Side-chain changes in a minibinder directed at a bacterial DUF3574 domain-containing protein

The starting design is a helical minibinder of 94 residues, modelled against a bacterial DUF3574 domain-containing protein. All structures and effects on binding described here are computed predictions, not laboratory measurements.

Target sequence: MATRPNAIKATLFFPLFDNDGNPFDQETWRWWQREMKRLDVDFSELGLAGGAWRGQKDRCRWIMTVIREEKLTEIREFLREARTRFGQTVMYLDYHPVFLDLVK

Starting design: SKKVEWYKNLISSIVYMGGQEDSVLFLLEVAKEDQESFLEGLKLVVEDFKKGSDEEKELFRNFAKAFEKYKNKDPDVSPEFADKVVEIMKKLEQ

Backbone model:
């Protein structure tokens, strides 16, 4: 049993629509998929986040993952490029340490 | 047209993002505005994914399974429209 934090729980959001209300094209999502595969990030939830389904800013792909701390640098680098490809001013990242216990 | 392309990109986005019930219900709700353009956009998505990698095709198959599961959950969406969507998605395997 872990007696101190041994992992990081991170939350990311990716927009469904650009700032003009248009969905991103397939080439953007191909890039996104390839990057997610390269990062080897396991997802806990792969749904749409938010309430208003006609509200463009409220529709994001919600990703929660539990990772080793050293992975944060790779995630930040990925998000910096994602910012450009998704045409955003910033990309969301929050994280906190957790006690990960894989109980049998 | 611009509306067909808009729907094509939206459907493609949802396929890549994954998801289950809320993704299906969202697409059904947005499709209500112009079901004809939605179906045309979907046909274009199927054509794109036919040319895709095996991994991309598997993403599409997973979405198609989710759609089948939840297609009748919105009472304001006709079963006939939902069945047309399913018929188009089956063309991935042709």
């Amino acid at each position: 049993m872990a007696t101190r934090p041994n992992a990081i729980k991170a939350t990311l959001f990716f927009p469904l629509f650009d700032n003009d209300g248009n969905p991103f094209d397939q080439e953007t999502w191909r890039w996104w998929q390839r990057e997610m595969k390269r990062l080897d990030v396991d997802f806990s939830e792969l749904g749409l986040a938010g309430g208003a389904w006609r509200g463009q800013k409220d529709r994001c792909r919600w990703i929660m993952t539990v990772i080793r701390e050293e992975k944060l640098t790779e995630i930040r680098e990925f998000l910096r490029e994602a910012r450009t490809r998704f045409g955003q001013t910033v990309m969301y990242l929050d994280y906190h340490p957790v006690f990960l216990d894989l109980v049998k | 047209s611009k509306k067909v392309e808009w729907y094509k990109n939206l459907i493609s986005s949802i396929v890549y993002m994954g998801g289950q019930e809320d993704s299906v219900l969202f697409l059904l709700e947005v499709a209500k505005e112009d079901q004809e353009s939605f179906l045309e956009g979907l046909k274009l998505v199927v054509e794109d994914f036919k040319k895709g990698s095996d991994e991309e095709k598997e993403l599409f198959r997973n979405f198609a399974k989710a759609f089948e599961k939840y297609k009748n959950k919105d009472p304001d969406v006709s079963p006939e429209f939902a069945d047309k969507v399913v018929e188009i998605m089956k063309k991935l395997e042709q």

The binder's first helix supplies most of the interface. Its Trp6, Asn9 and Leu10 lie against a target loop that includes Leu16, Phe17 and Pro23, while its Ser13, Tyr16 and Met17 gather around the target's Trp29. From the second helix, binder Phe26 reaches target Leu16, Phe17, Leu48 and Arg59. From the fourth, Glu55 and Glu56 form salt bridges with Lys37 and Arg30 on a target helix. Each variant is built on the running best, initially this design, and compared with it. Changes are always numbered on the binder.

(1) S13W+I14F+E56Q is strongly disfavored by the calculation. Binder Ser13 hydrogen-bonds to target Trp29 and the Phe24 backbone; tryptophan instead bonds to the Leu16 backbone and presses against Leu16, Trp29 and Trp32. Phe14 keeps the isoleucine's partners, but neutral Gln56 gives up the salt bridge to target Arg30. Crowding in the first helix and the lost charge are both plausible costs.

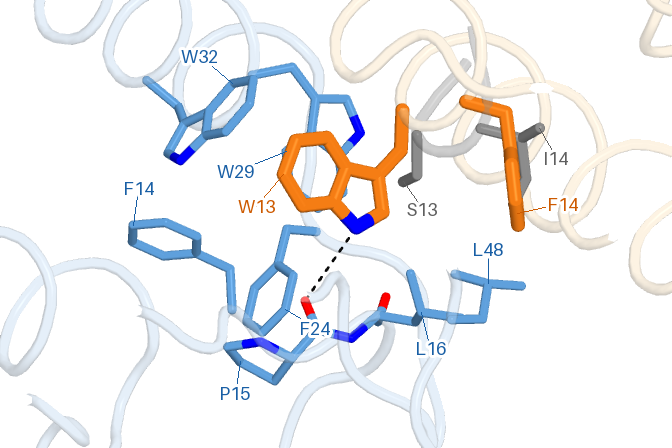
S13W and I14F near target Leu16, Trp29 and Leu48, with old side chains in gray, new ones in orange and target residues in blue. These views use one predicted model apiece and draw its polar contacts as dashes; the text follows the consensus of the predictions, so the two can differ.

(2) With M17L+F26L+E56D, predicted binding is weaker. Leucine at binder position 17 keeps target Arg61 and finds Leu48, but leaves Leu16 and Trp29. At position 26, leucine retains only target Leu48 from the patch the aromatic ring covers. Since Asp56 preserves the salt bridge, reduced hydrophobic coverage seems the likelier cause.

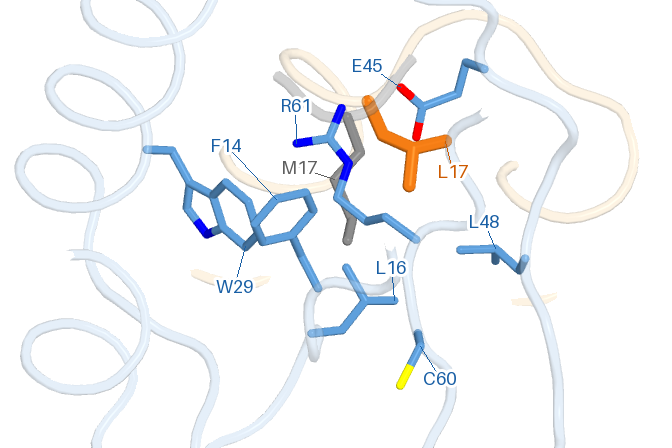
M17L beside target Leu16, Trp29, Leu48 and Arg61.

(3) L10G+D22N+L59W gives much weaker predicted binding, and the binder cannot be placed reliably. Glycine removes the side chain that rests on target Leu16, Phe17 and Pro23, and may also loosen the first helix. The other changes neutralize a peripheral aspartate and add bulk beside target Gln33.

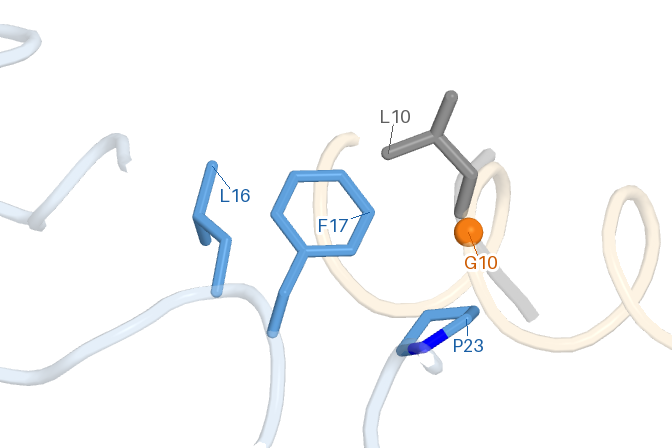
L10G with target Leu16, Phe17 and Pro23.

(4) The calculation strongly disfavors M17R+F49Y+E55V, leaving the binding mode uncertain. Arginine would put a positive charge where binder Met17 lies against target Arg61, and valine cannot reproduce the bonds from Glu55 to target Gln33 and Lys37. Binder Phe49 only grazes target Gln26, so its change is harder to interpret.

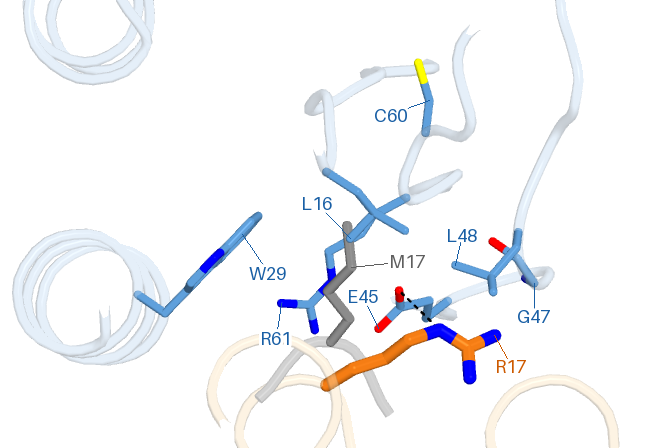
M17R among target Leu16, Trp29 and Arg61.

(5) For W6I+D22G+E29I, predicted binding is far weaker, with no dependable arrangement of the complex. Binder Trp6 spreads over target Phe17, Asn22 and Pro23 and hydrogen-bonds to the Gly21 backbone. Isoleucine offers neither the broad ring nor its donor group. That loss may dominate, as the other two positions have little or no contact with the target.

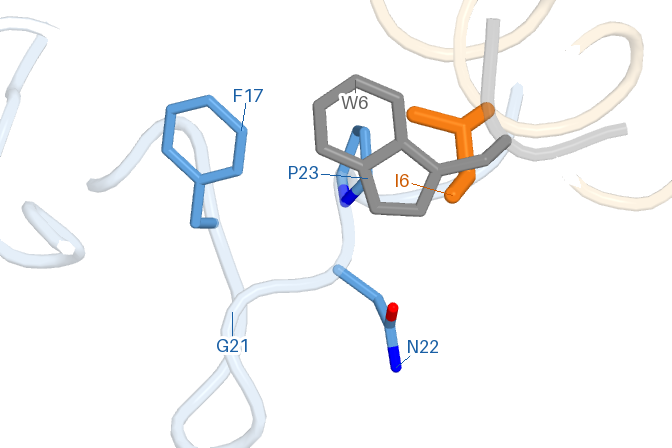
W6I at the target loop bearing Phe17, Gly21, Asn22 and Pro23.

(6) W6L+M17L+G19V is heavily disfavored by the calculation. Binder Leu6 touches target Asn22 and Trp53 but loses Phe17, Pro23 and the backbone hydrogen bond. Binder Leu17 holds only target Arg61, and Val19 adds no lasting contact. Binder Lys3 also comes near the like-charged target Arg54, suggesting that the helix shifts when its large side chains are replaced.

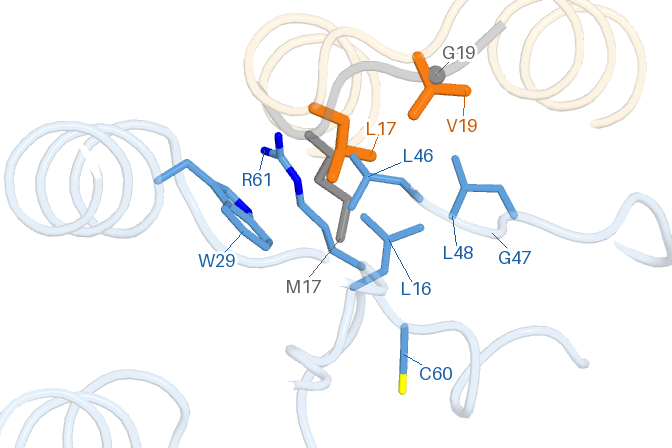
M17L and G19V near target Leu16, Trp29, Leu48 and Arg61.

(7) Predicted binding is much weaker for S23T+E55K+E56R. Both salt bridges become like-charge encounters, with binder Lys55 near target Lys37 and binder Arg56 near target Arg30. Arg56 gains a hydrogen bond to target Gln26, and Thr23 settles against target Leu48, but these apparently cannot offset the repulsion.

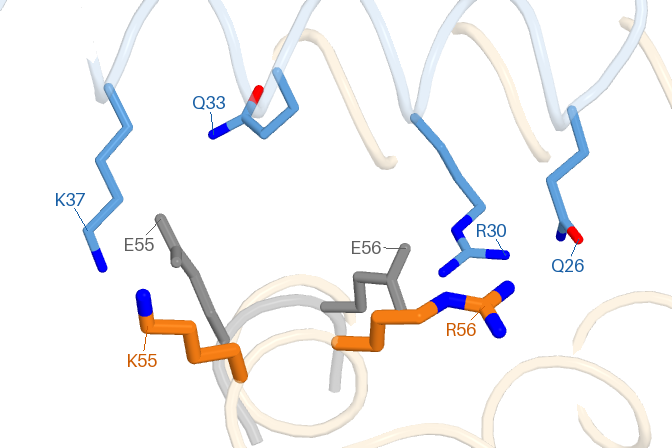
E56R and E55K opposite target Gln26, Arg30, Gln33 and Lys37.

(8) N9H+L10A+L59M is disfavored by the calculation. Binder His9 and Met59 keep the partners of the residues they replace, whereas Ala10 reaches only target Pro23 and loses Leu16 and Phe17. Binder Ile14 and Phe26 also part from target Leu16. The pattern suggests that a methyl group is too small for position 10.

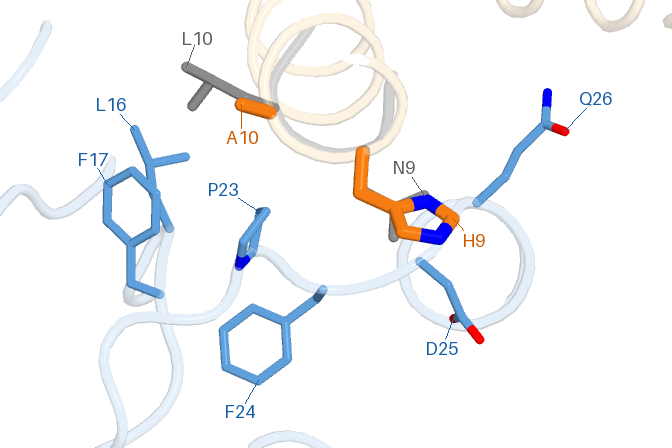
N9H and L10A along target Leu16, Phe17, Pro23 and Asp25.

(9) The variant L10H+L25F+F26A has weaker predicted binding. Binder His10 still meets target Phe17 and Pro23, although it brings a polar ring to a nonpolar surface. Ala26 merely brushes target Leu48 and Arg59, and the neighboring Phe25 makes no regular contact. An aromatic ring one position along the helix thus appears to be no substitute for Phe26.

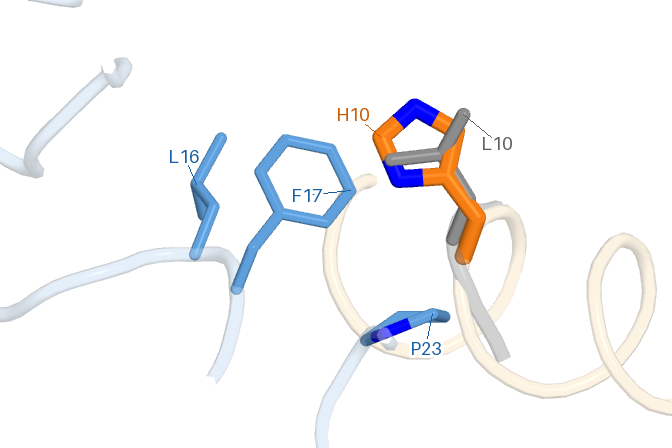
L10H facing target Leu16, Phe17 and Pro23.

(10) Y16F+M17Y+E55L makes predicted binding far weaker. Binder Phe16 keeps the tyrosine's packing but not its hydrogen bond to target Gln26. Tyr17 leaves target Leu16 and Trp29 for Glu45, Gly47 and Leu48, bonding to the Gly47 backbone, while Leu55 forfeits the bonds to target Gln33 and Lys37. The lost acid or the bulkier residue at 17 may outweigh the new contacts.

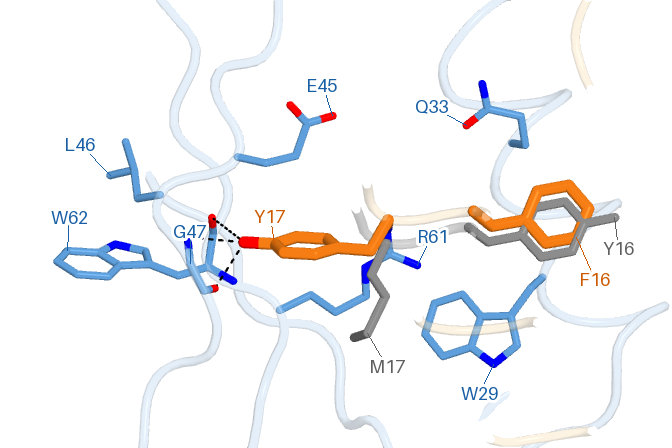
M17Y and Y16F near target Trp29, Gln33, Glu45, Gly47 and Arg61.

(11) S13A+Y16F+P79S is favored by the calculation and becomes the running best. Binder Ala13 and Phe16 shed the hydrogen bonds of their hydroxyl groups yet keep their packing, including that on target Trp29. Binder Ser12 now bonds to target Gln26, and Met17 reaches target Trp32; Ser79 makes no sustained contact. Nonpolar groups may suit the surroundings of Trp29, and alanine supports helix formation, but no single change can be credited. The Y16F shared with variant 10 is evidently tolerable in this combination.

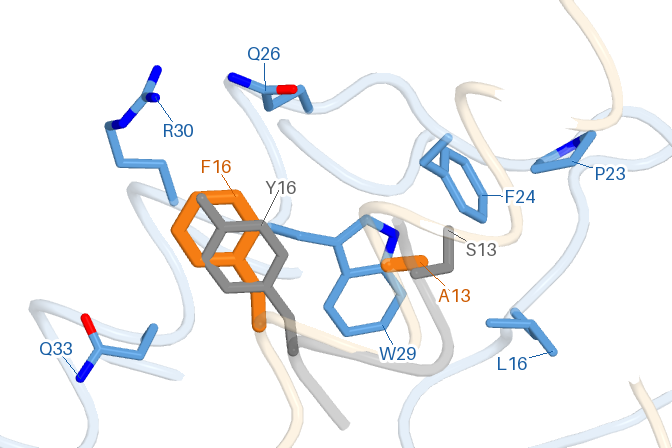
Y16F and S13A against target Phe24, Gln26, Trp29, Arg30 and Gln33.

(12) S12E+D22E+E55R is disfavored by the calculation. Binder Glu12 preserves the serine's contacts with target Gln26. In the running best, binder Asp22 hydrogen-bonds to the backbone of target Leu48, and the longer glutamate loses that bond. Arg55 loses the links to target Gln33 and Lys37. Side-chain length at one site and charge at the other probably both matter.

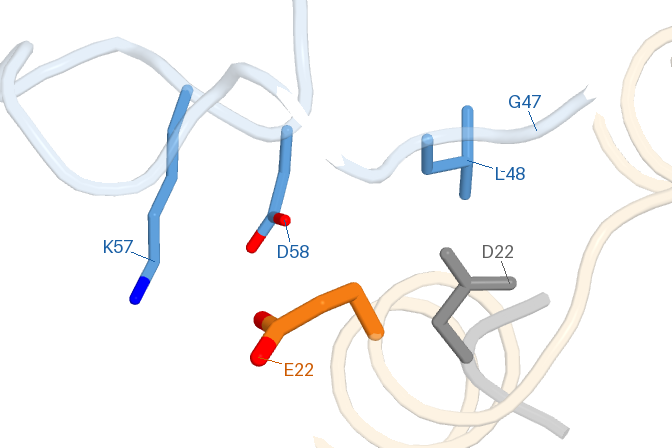
D22E beside target Gly47 and Leu48.

(13) With A13K+F16W+G19R, predicted binding is much weaker and no trustworthy complex emerges. Lysine puts a long, charged side chain where binder Ala13 sits against target Trp29, and tryptophan enlarges the ring lying along the same target helix. Crowding is a reasonable inference, though replacing the loop glycine could also disturb the binder.

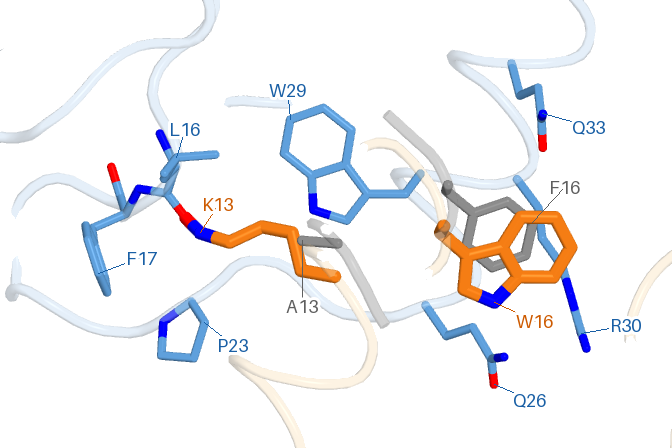
F16W and A13K near target Gln26, Trp29, Arg30 and Gln33.

(14) N9Y+F16M+E56K is strongly disfavored, and the calculation cannot settle on a placement. Binder Glu56 pairs with target Arg30 and Arg34 in the running best, so lysine would face two positive charges. Methionine also removes the flat ring next to target Trp29, and tyrosine adds bulk by target Pro23 and Asp25.

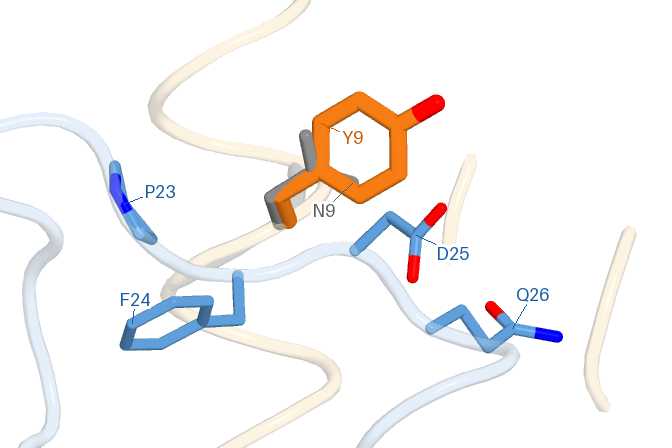
N9Y, with the variant laid onto the earlier design's pose, near target Pro23, Phe24 and Asp25.

(15) Predicted binding is far weaker with D22N+F26G+E56N. Binder Asn22 loses the bond to the target Leu48 backbone, Gly26 vacates the patch formed by target Phe17, Leu48 and Arg59, and Asn56 disengages from both target arginines. Three separate attachments disappear together, and a new contact between binder Leu10 and target Trp53 hints at a shifted fit.

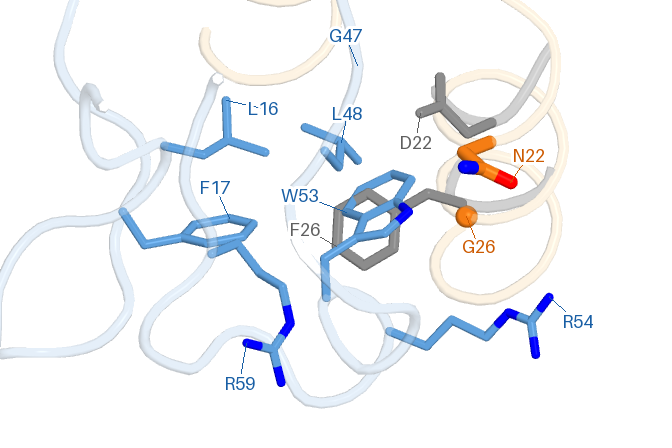
F26G and D22N near target Phe17, Leu48, Trp53 and Arg59.

(16) S53D+K69E+M89I yields stronger predicted binding and is carried forward as the running best. None of these positions touches the target consistently, before or after, so direct contacts do not explain the gain. Elsewhere, binder Met17 moves from target Trp29 toward Glu45 and Gly47, and the backbone of binder Phe16 bonds to target Arg61. Added negative charge might complement the target's basic residues, or the binder's internal packing might adjust.

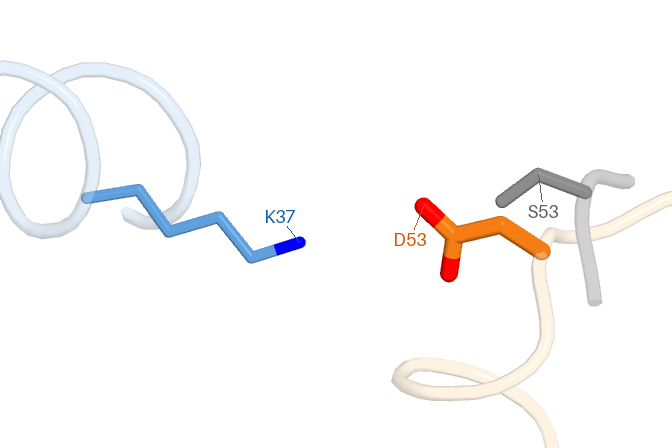
S53D with target Lys37.

(17) The calculation disfavors D48S+E55R+E56D. Binder Ser48 trades packing on target Gln26 for a hydrogen bond, and Asp56 keeps the salt bridge to target Arg30, though with less packing. Arg55 again loses both target Lys37 and the hydrogen bond to Gln33. As in variant 12, this charge reversal is a likely contributor.

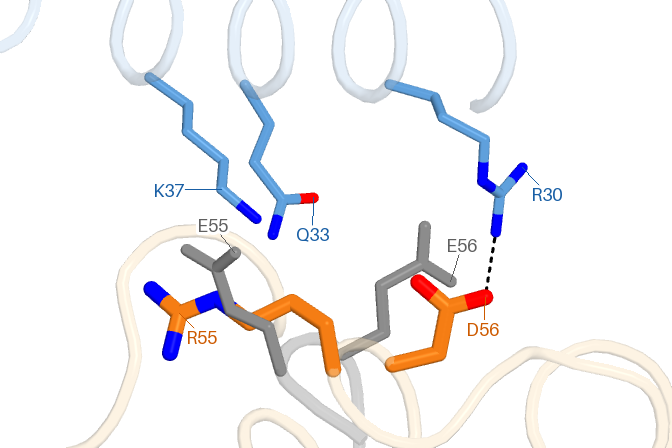
E56D and E55R across from target Arg30, Gln33 and Lys37.

(18) For L10P+F49H+D53H, predicted binding is much weaker, and the binder's position is unresolved. Proline lacks the backbone hydrogen-bond donor a helix needs, and here replaces the leucine resting on target Phe17 and Pro23. Distortion of the main binding helix seems more likely than a large effect from the two peripheral histidines.

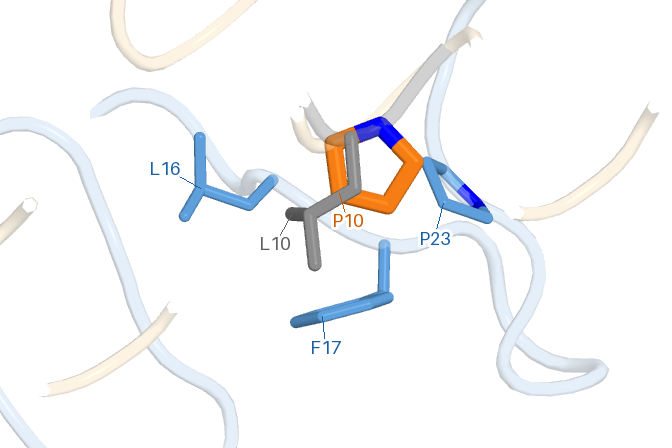
L10P, with the variant superimposed on the earlier design's pose, beside target Leu16, Phe17 and Pro23.

(19) Q20E+S79P+I89M is disfavored by the calculation. In the running best, binder Gln20 lies against target Glu45 and Gly47 and hydrogen-bonds to the Glu45 backbone. Glutamate loses these contacts, plausibly because it lacks the amide donor and meets a like charge. Binder Met17 swings back toward target Trp29. The other two changes restore starting residues away from the interface and may also contribute.

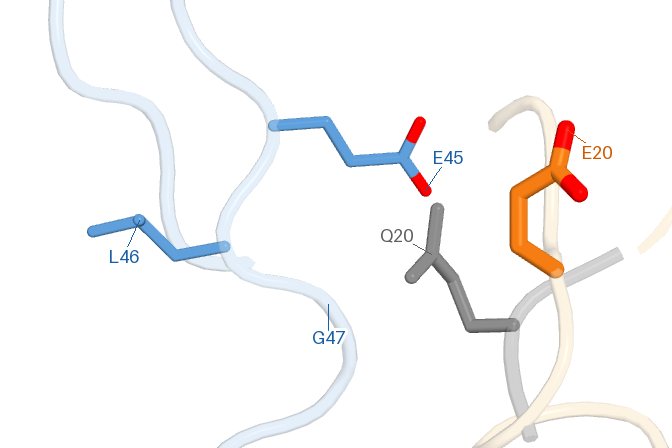
Q20E next to target Glu45, Leu46 and Gly47.

The best design overall is variant 16, which combines S13A+Y16F+P79S with S53D+K69E+M89I. Its predicted binding is much stronger than that of the starting design, and its interface is modelled with confidence.

Final design: SKKVEWYKNLISAIVFMGGQEDSVLFLLEVAKEDQESFLEGLKLVVEDFKKGDDEEKELFRNFAKAFEEYKNKDPDVSSEFADKVVEIIKKLEQ

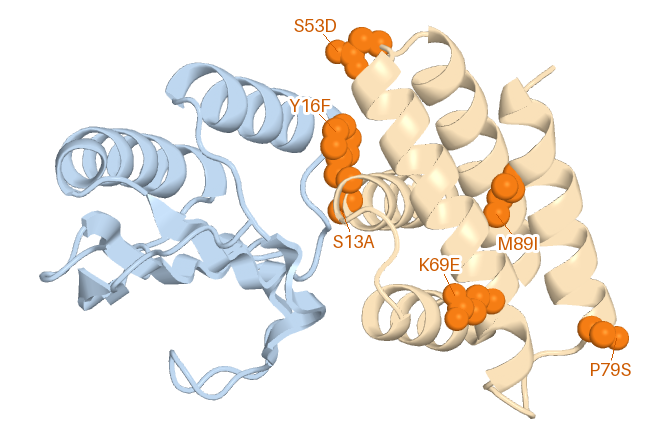
The final complex, with the target in pale blue, the binder in pale orange and side chains that differ from the start as orange spheres.

Because every variant combines changes, preferences at individual positions remain inferences. The predictions favor a hydrophobic core in which binder Trp6 and Leu10 cover target Phe17 and Pro23, while binder Phe26 spans target Phe17, Leu48 and Arg59. Against target Trp29, they favor a small residue at binder position 13 and an aromatic ring at 16, with alanine and phenylalanine the best pair tried. Position 17 appears to suit flexible methionine, which adapts to the surface around target Arg61.

At the edges, the predictions favor a neutral amide at binder position 20 and a short acid at 22, each bonding to the backbone of a target strand. They also favor glutamates at 55 and 56, facing target Lys37 and Arg30. The features to avoid, by the same calculations, are smaller side chains at 6, 10 and 26, bulk at 13, glycine or proline at 10, negative charge at 20, and neutral or positive residues in place of the two glutamates.